Side-chain choices in a minibinder against XerD

The target is the core-binding domain of XerD, a tyrosine recombinase from Haemophilus influenzae.

Target sequence: MKNLALIDLFLNEYWIEKGLSENTVQSYRLDLTALCDWLDKNDLSLETLDAVDLQGFLGERLEKGYKATSTARMLSAMRKLFQYLY

Starting binder, a helical protein of 93 residues: MSKYARKILDNQGELVRVLRSLKREAKKGEAGPLPDIKKKLKILAILLDLNEEFVKKVKDKEDRAELMKRHNGLVELHKEVEEIVEKVEKRLS

This is the structural model for those sequences.
Amino acid sequence: MKNLALIDLFLNEYWIEKGLSENTVQSYRLDLTALCDWLDKNDLSLETLDAVDLQGFLGERLEKGYKATSTARMLSAMRKLFQYLY
Amino acid sequence: MSKYARKILDNQGELVRVLRSLKREAKKGEAGPLPDIKKKLKILAILLDLNEEFVKKVKDKEDRAELMKRHNGLVELHKEVEEIVEKVEKRLS
Repeated sequence: MKNLALIDLFLNEYWIEKGLSENTVQSYRLDLTALCDWLDKNDLSLETLDAVDLQGFLGERLEKGYKATSTARMLSAMRKLFQYLY
Repeated sequence: MSKYARKILDNQGELVRVLRSLKREAKKGEAGPLPDIKKKLKILAILLDLNEEFVKKVKDKEDRAELMKRHNGLVELHKEVEEIVEKVEKRLS
């Protein structure tokens, strides 16, 4: 719940800053929601995770066979999110 | 082993499994999967660069040395998969 609130704040500011379409914002939201689900599963929060945790998430996606384009989009979204948070 | 070092070790295990899976896929010699494999190798290169930085921050000398040895093995495996992809691309061209 708290993780999703931070995602909403980030996406709203990023959407305004970059002039993104609603469809693009929704795509990032779906990707970052998947990250939040993973965080909840591992008892992590956006406020306490570190770069090593994020590498683990991306590695897990690659191991599960997600397409490279999906994983690259996730990496891009995560880089922007972390610039916003830190 | 510290919590930080354990996270790095677990991540290295994941990367080994990913690279081994890509190696098996590349060895099939099929054209269709190659663009996806190549892009995954580029993502993995970024993750390996980060992994090296993480290992250098490990405080315990013995843990750092062990994790660096594992990291170097990952870099070699990544190069091996790249070489397989190059050979397959040449054969298909």

The site is mostly helical and lies between target Asp50 and Arg79. It includes acidic residues (Asp50, Asp53, Glu60, Glu63), nonpolar ones (Val52, Leu58, Leu62, Ala68, Ala72, Leu75) and the polar Gln55. All structures and binding effects here are computed, not measured. Mutations are always in the binder, and each mutant is made from and compared with the reference, the best design so far.

We begin with Asn11Ser + Leu15Gln, in helix 1. Asn11 hydrogen-bonds to target Gln55 and the Val52 backbone, while Leu15 only grazes Gln55. Predicted affinity decreases sharply. No reliable bound structure emerges; losing the asparagine's hydrogen bonds may matter, but the two mutations cannot be separated.

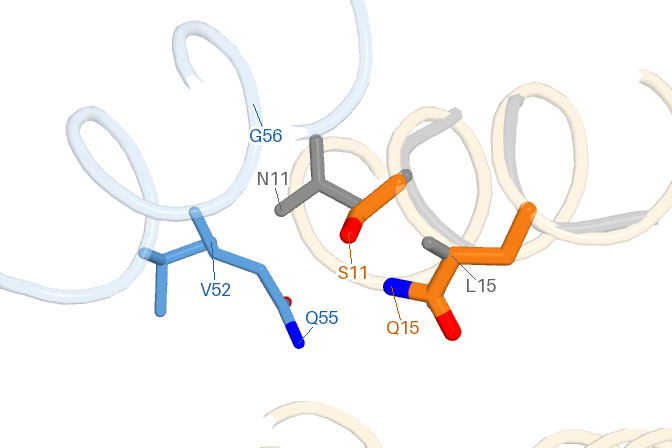
Asn11Ser + Leu15Gln laid onto the reference pose, with old side chains gray, new ones orange, and target Val52, Gln55 and Gly56 blue. The close-ups each come from a single predicted structure, whose polar contacts are dashed; the discussion ignores those that don't recur across predictions.

Arg17Asp replaces a helix 1 residue that lies against target Glu63 and forms a salt bridge with it. The change is computed to be unfavorable. Its binding geometry is uncertain, but aspartate would probably repel the glutamate that arginine attracts.

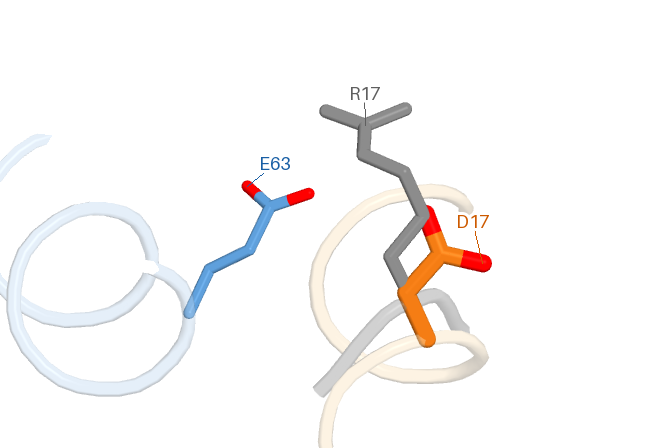
Arg17Asp beside target Glu63.

Phe54Trp enlarges a helix 2 ring that rests on target Ala51, Val52 and Gln55. This mutant is expected to be a weaker binder. It cannot be placed with confidence, and the larger ring may simply not fit.

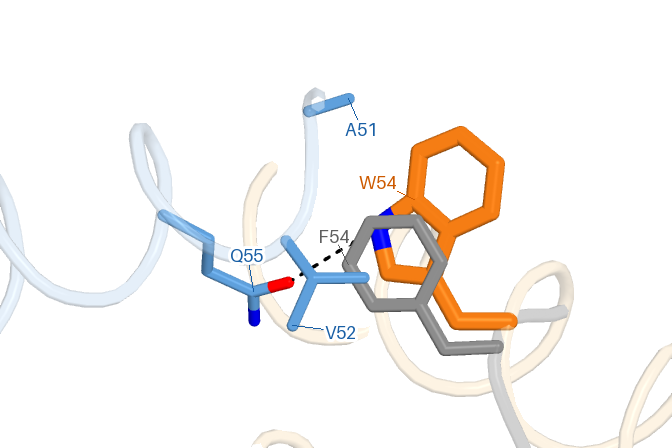
Phe54Trp with target Ala51, Val52 and Gln55.

Glu30Asp + Ala65Lys alters a loop and helix 3, at positions without lasting target contact. Predicted affinity is essentially unchanged, and the reference stays. The new residues also make no steady contact, which likely explains the indifference.

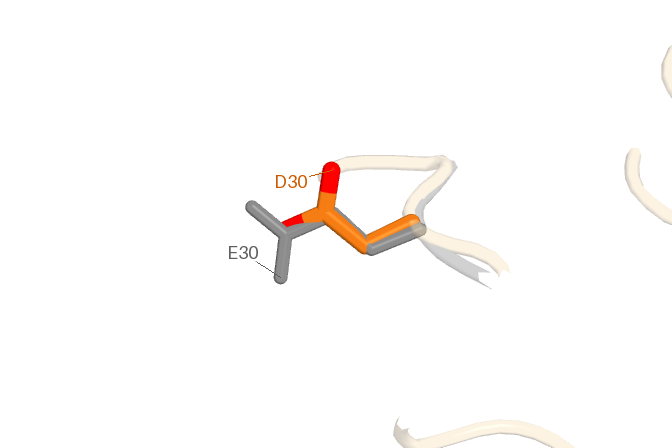
Glu30Asp, with no target residue near enough to draw.

Leu15His changes only the leucine that brushes target Gln55. The calculation strongly disfavors it and yields no dependable pose. So light a contact does not explain the result; perhaps leucine supports the binder's own helix packing.

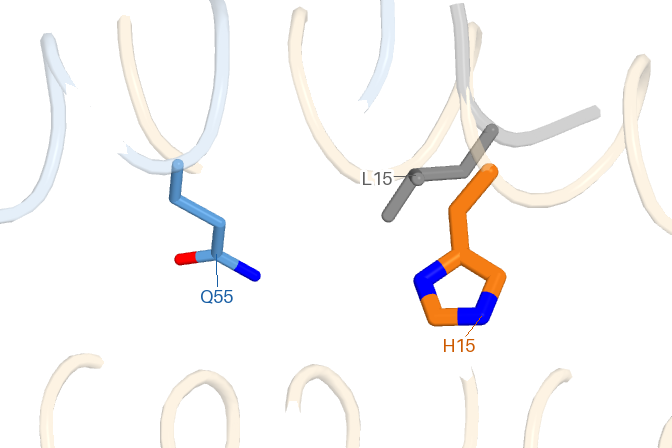
Leu15His near target Gln55.

Leu47His + Phe54Met changes two helix 2 residues. Leu47 packs against target Gln55 and Leu58 and hydrogen-bonds to Gln55 through its backbone, while Phe54 covers target Ala51, Val52 and Gln55. The pair is expected to hurt badly. The complex is poorly defined, and disrupted nonpolar packing at either position could be responsible.

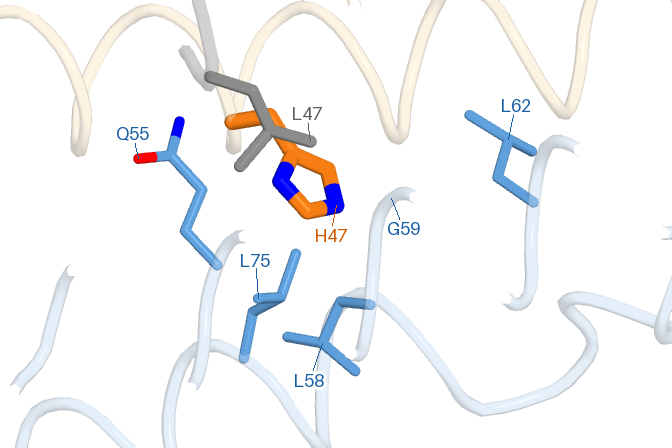
Leu47His among target Gln55, Leu58, Gly59, Leu62 and Leu75.

Asn11Leu + Leu15Arg returns to the asparagine bonded to target Val52 and Gln55, and the leucine skimming Gln55. It is computed to be highly unfavorable, with no trustworthy pose. A leucine side chain cannot hydrogen-bond, and arginine puts charge at a nonpolar position, so either may contribute.

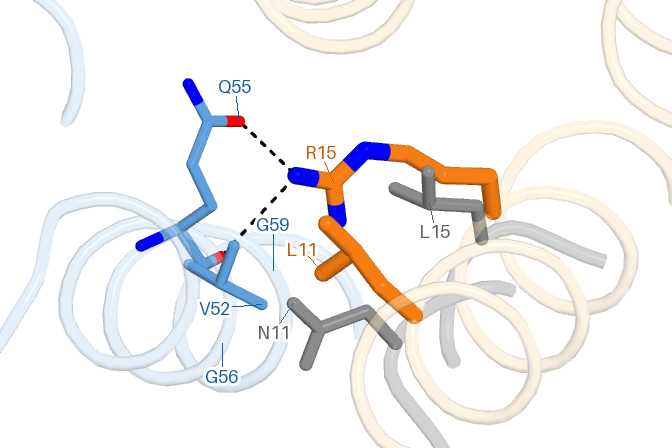
Asn11Leu + Leu15Arg with target Val52, Gln55, Gly56 and Gly59.

Lys7Trp + Asn51Gln spans helices 1 and 2. Lys7 forms salt bridges with target Asp50 and Asp53 and leans on Val52, whereas Asn51 hardly reaches target Gln55. Predicted affinity decreases greatly. The new contacts are uncertain, though lost charge pairing is a plausible cause.

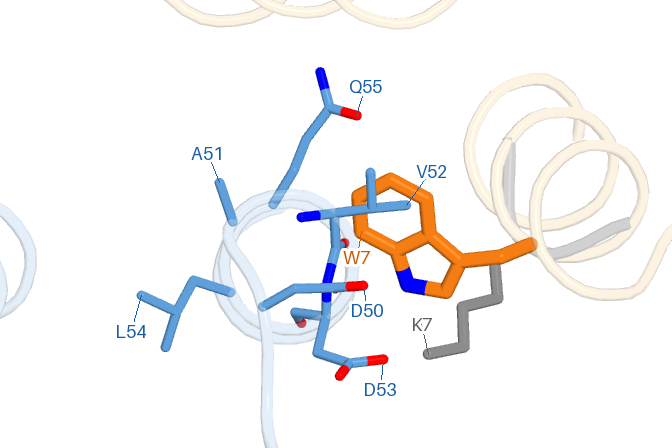
Lys7Trp laid onto the reference pose, near target Asp50, Val52 and Asp53.

Lys7Val replaces that same salt-bridging lysine alone. A much weaker binder is expected, and no clear pose results. Valine is nonpolar like the lysine's stem but lacks its reach and charge, suggesting that these matter beside the target's aspartates.

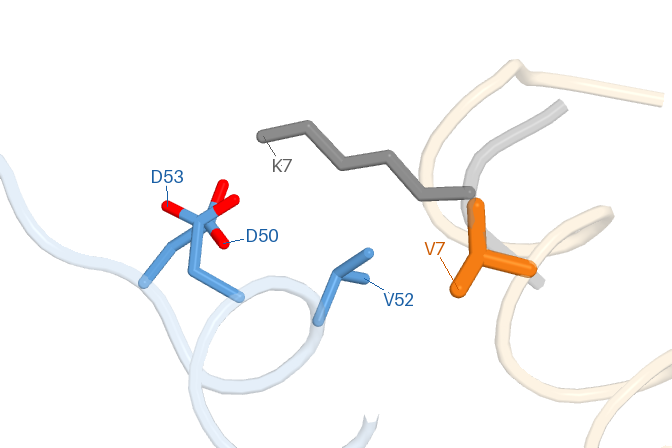
Lys7Val with target Asp50, Val52 and Asp53.

Now take Glu14Ile + Leu44Ile. In helix 1, Glu14 lies against target Glu60 and near Glu63, both of like charge; in helix 2, Leu44 contacts target Leu62. The pair is favored by the calculation and becomes the reference. Ile14 packs against target Gly59 and Glu63, while Ile44 only brushes Leu62. Binder Lys7 loses its bridge to target Asp50, and binder Arg17 its packing against Glu63. Relief of charge repulsion probably outweighs these losses, although neither mutation is tested alone.

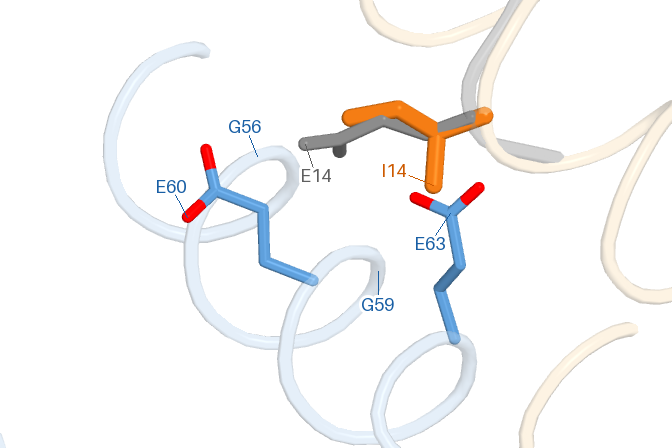
Glu14Ile facing target Gly56, Gly59, Glu60 and Glu63.

Val18Asn + Lys40Asp again involves helices 1 and 2. Val18 rests on target Leu62 and Glu63; Lys40 lies along target Leu62, Lys67 and Ala68 and hydrogen-bonds to the Tyr66 backbone. Predicted affinity decreases. Asn18 keeps the packing and adds hydrogen bonds to the backbone of target Gly59 and Glu63, but Asp40 scarcely reaches the target, and binder Asp36 and Ile43 lose contacts with target Ala68. The new bonds apparently cannot offset the losses around this loop.

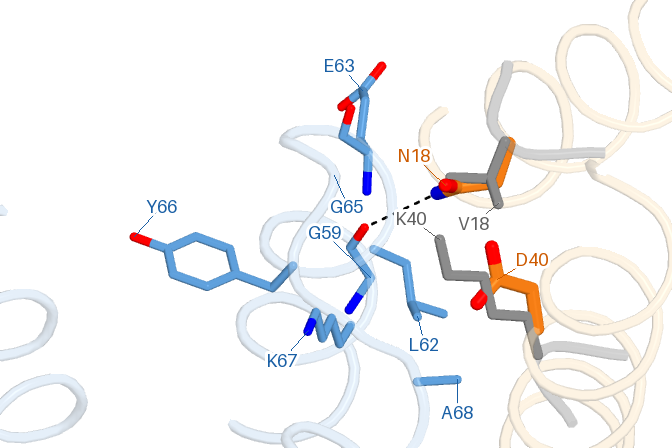
Val18Asn + Lys40Asp with target Gly59, Leu62, Glu63, Tyr66, Lys67 and Ala68.

Ile43Trp + Phe54Gln replaces a helix 2 isoleucine seated on target Ala68, Thr71 and Ala72, along with the ring over target Ala51, Val52 and Gln55. The combination is expected to hurt. Trp43 contacts target Ala72 and Leu75, Gln54 retains only Val52, and binder Asn11 and Leu47 lose their hydrogen bonds to target Gln55. The altered shapes may shift how the helices sit.

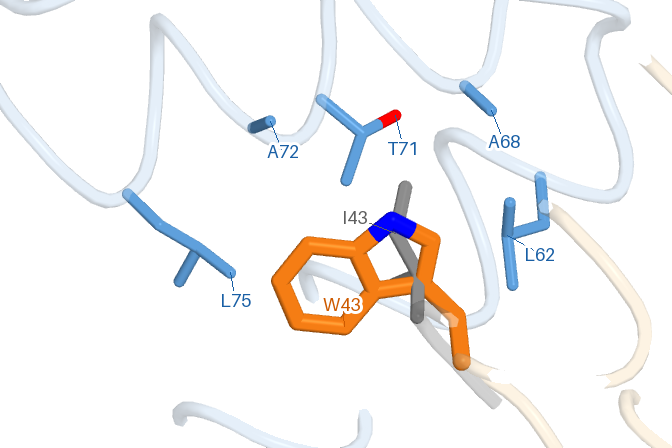
Ile43Trp among target Leu62, Ala68, Thr71, Ala72 and Leu75.

Ile8Arg changes a helix 1 residue in marginal contact with target Val52. It is strongly disfavored by the calculation, which settles on no reliable pose. The old contact explains little, but a long, charged side chain may be hard to accommodate here.

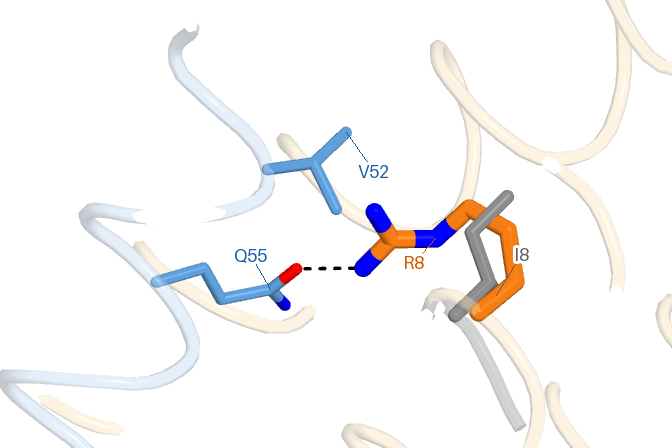
Ile8Arg near target Val52 and Gln55.

In Lys7Phe + Leu47Ala, the outgoing lysine touches target Val52 and pairs with Asp53, and the outgoing leucine sits on target Gln55 and Leu58. This mutant is expected to be a far weaker binder. Without a credible pose, we can only infer a cost from lost charge, lost packing or both.

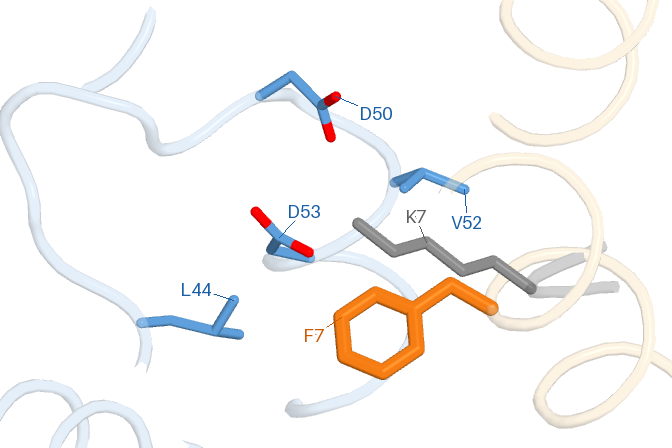
Lys7Phe with target Asp50, Val52 and Asp53.

Ile14Leu + Leu50Arg changes the isoleucine on target Gly59 and Glu63 and a helix 2 leucine that grazes target Gln55. Predicted affinity increases, and both mutations enter the reference. Leu14 now reaches target Glu60 as well. Binder Lys7 regains its bridge to target Asp50 as binder Ile8 takes over its packing against Val52, and binder Asn11 loses its hydrogen bond to target Gln55. Arg50 sits near the like-charged target Arg79, so a better fit at position 14 is the easier explanation, though unproven.

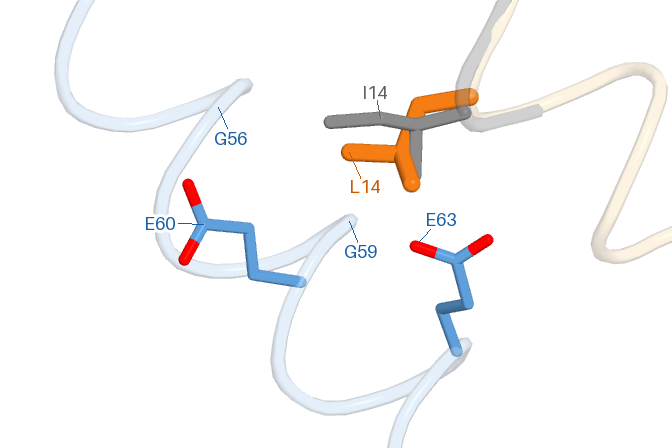
Ile14Leu facing target Gly56, Gly59, Glu60 and Glu63.

Leu47Arg + Asn51Asp alters two neighbors of target Gln55: Leu47 packs against it and bonds to it through the backbone, while Asn51 touches it lightly. The result is computed to be very unfavorable. Yet Arg47 keeps those contacts and adds hydrogen bonding to Gln55, Asp51 remains peripheral, and the only loss is binder Ile43 against target Ala72. The contacts do not explain so large an effect; partly burying a charge might.

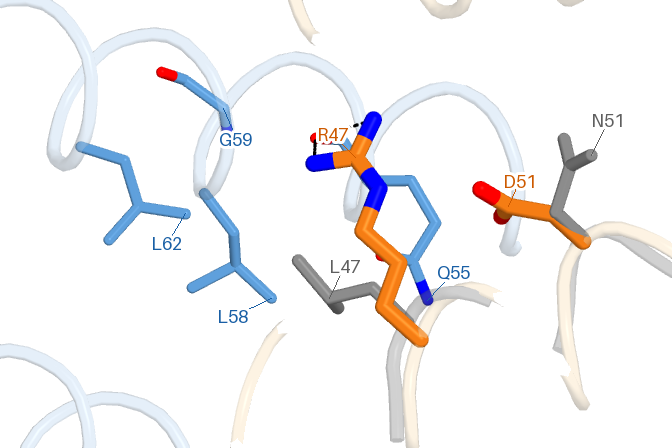
Leu47Arg + Asn51Asp with target Gln55, Leu58, Gly59 and Leu62.

Lys39Gly removes a helix 2 side chain that rests on target Ala68. It is expected to help and is carried forward. Gly39 has almost no contact with Ala68, so contacts do not account for the gain. Possibly the lysine crowds this edge of the site.

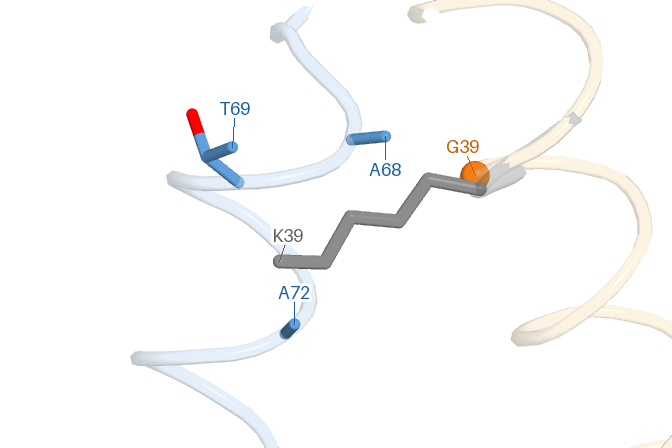
Lys39Gly near target Ala68, Thr69 and Ala72.

The best design overall is the start with Glu14Leu + Lys39Gly + Leu44Ile + Leu50Arg. It is expected to be a much stronger binder than the start, and its interface is modelled with confidence.

Final sequence: MSKYARKILDNQGLLVRVLRSLKREAKKGEAGPLPDIKGKLKIIAILLDRNEEFVKKVKDKEDRAELMKRHNGLVELHKEVEEIVEKVEKRLS

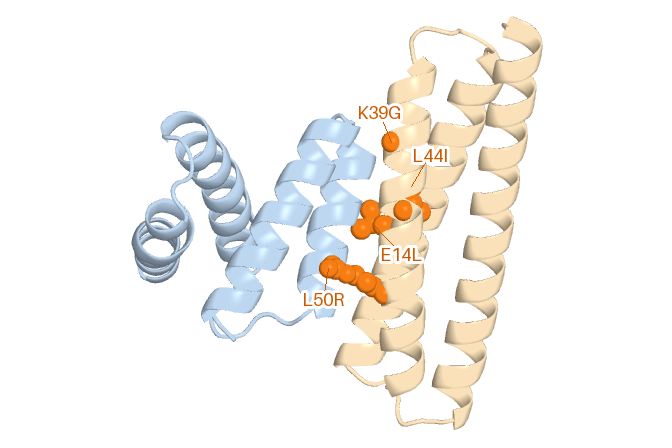
The final complex, with the target pale blue, the binder pale orange and side chains that differ from the start as orange spheres.

The predictions favor an interface carried by binder helices 1 and 2. On helix 1, they favor positive charges at 7 and 17, facing target Asp50, Asp53 and Glu63, and a nonpolar residue such as leucine at 14, over target Gly59. On helix 2, they favor phenylalanine at 54 and glycine over lysine at 39. The hydrogen-bonding Asn11, the long Lys40 and the aliphatic Val18, Ile43 and Leu47 also appear worth keeping, although their evidence, like that for position 14, comes from paired mutations.

The calculations argue against acidic residues at binder positions 14, 17 and 40, polar or charged replacements at 8, 15 and 47, and tryptophan at 7, 43 and 54. Extra hydrogen bonds do not by themselves ensure higher predicted affinity: this site appears to prefer well-fitted nonpolar packing flanked by complementary charges.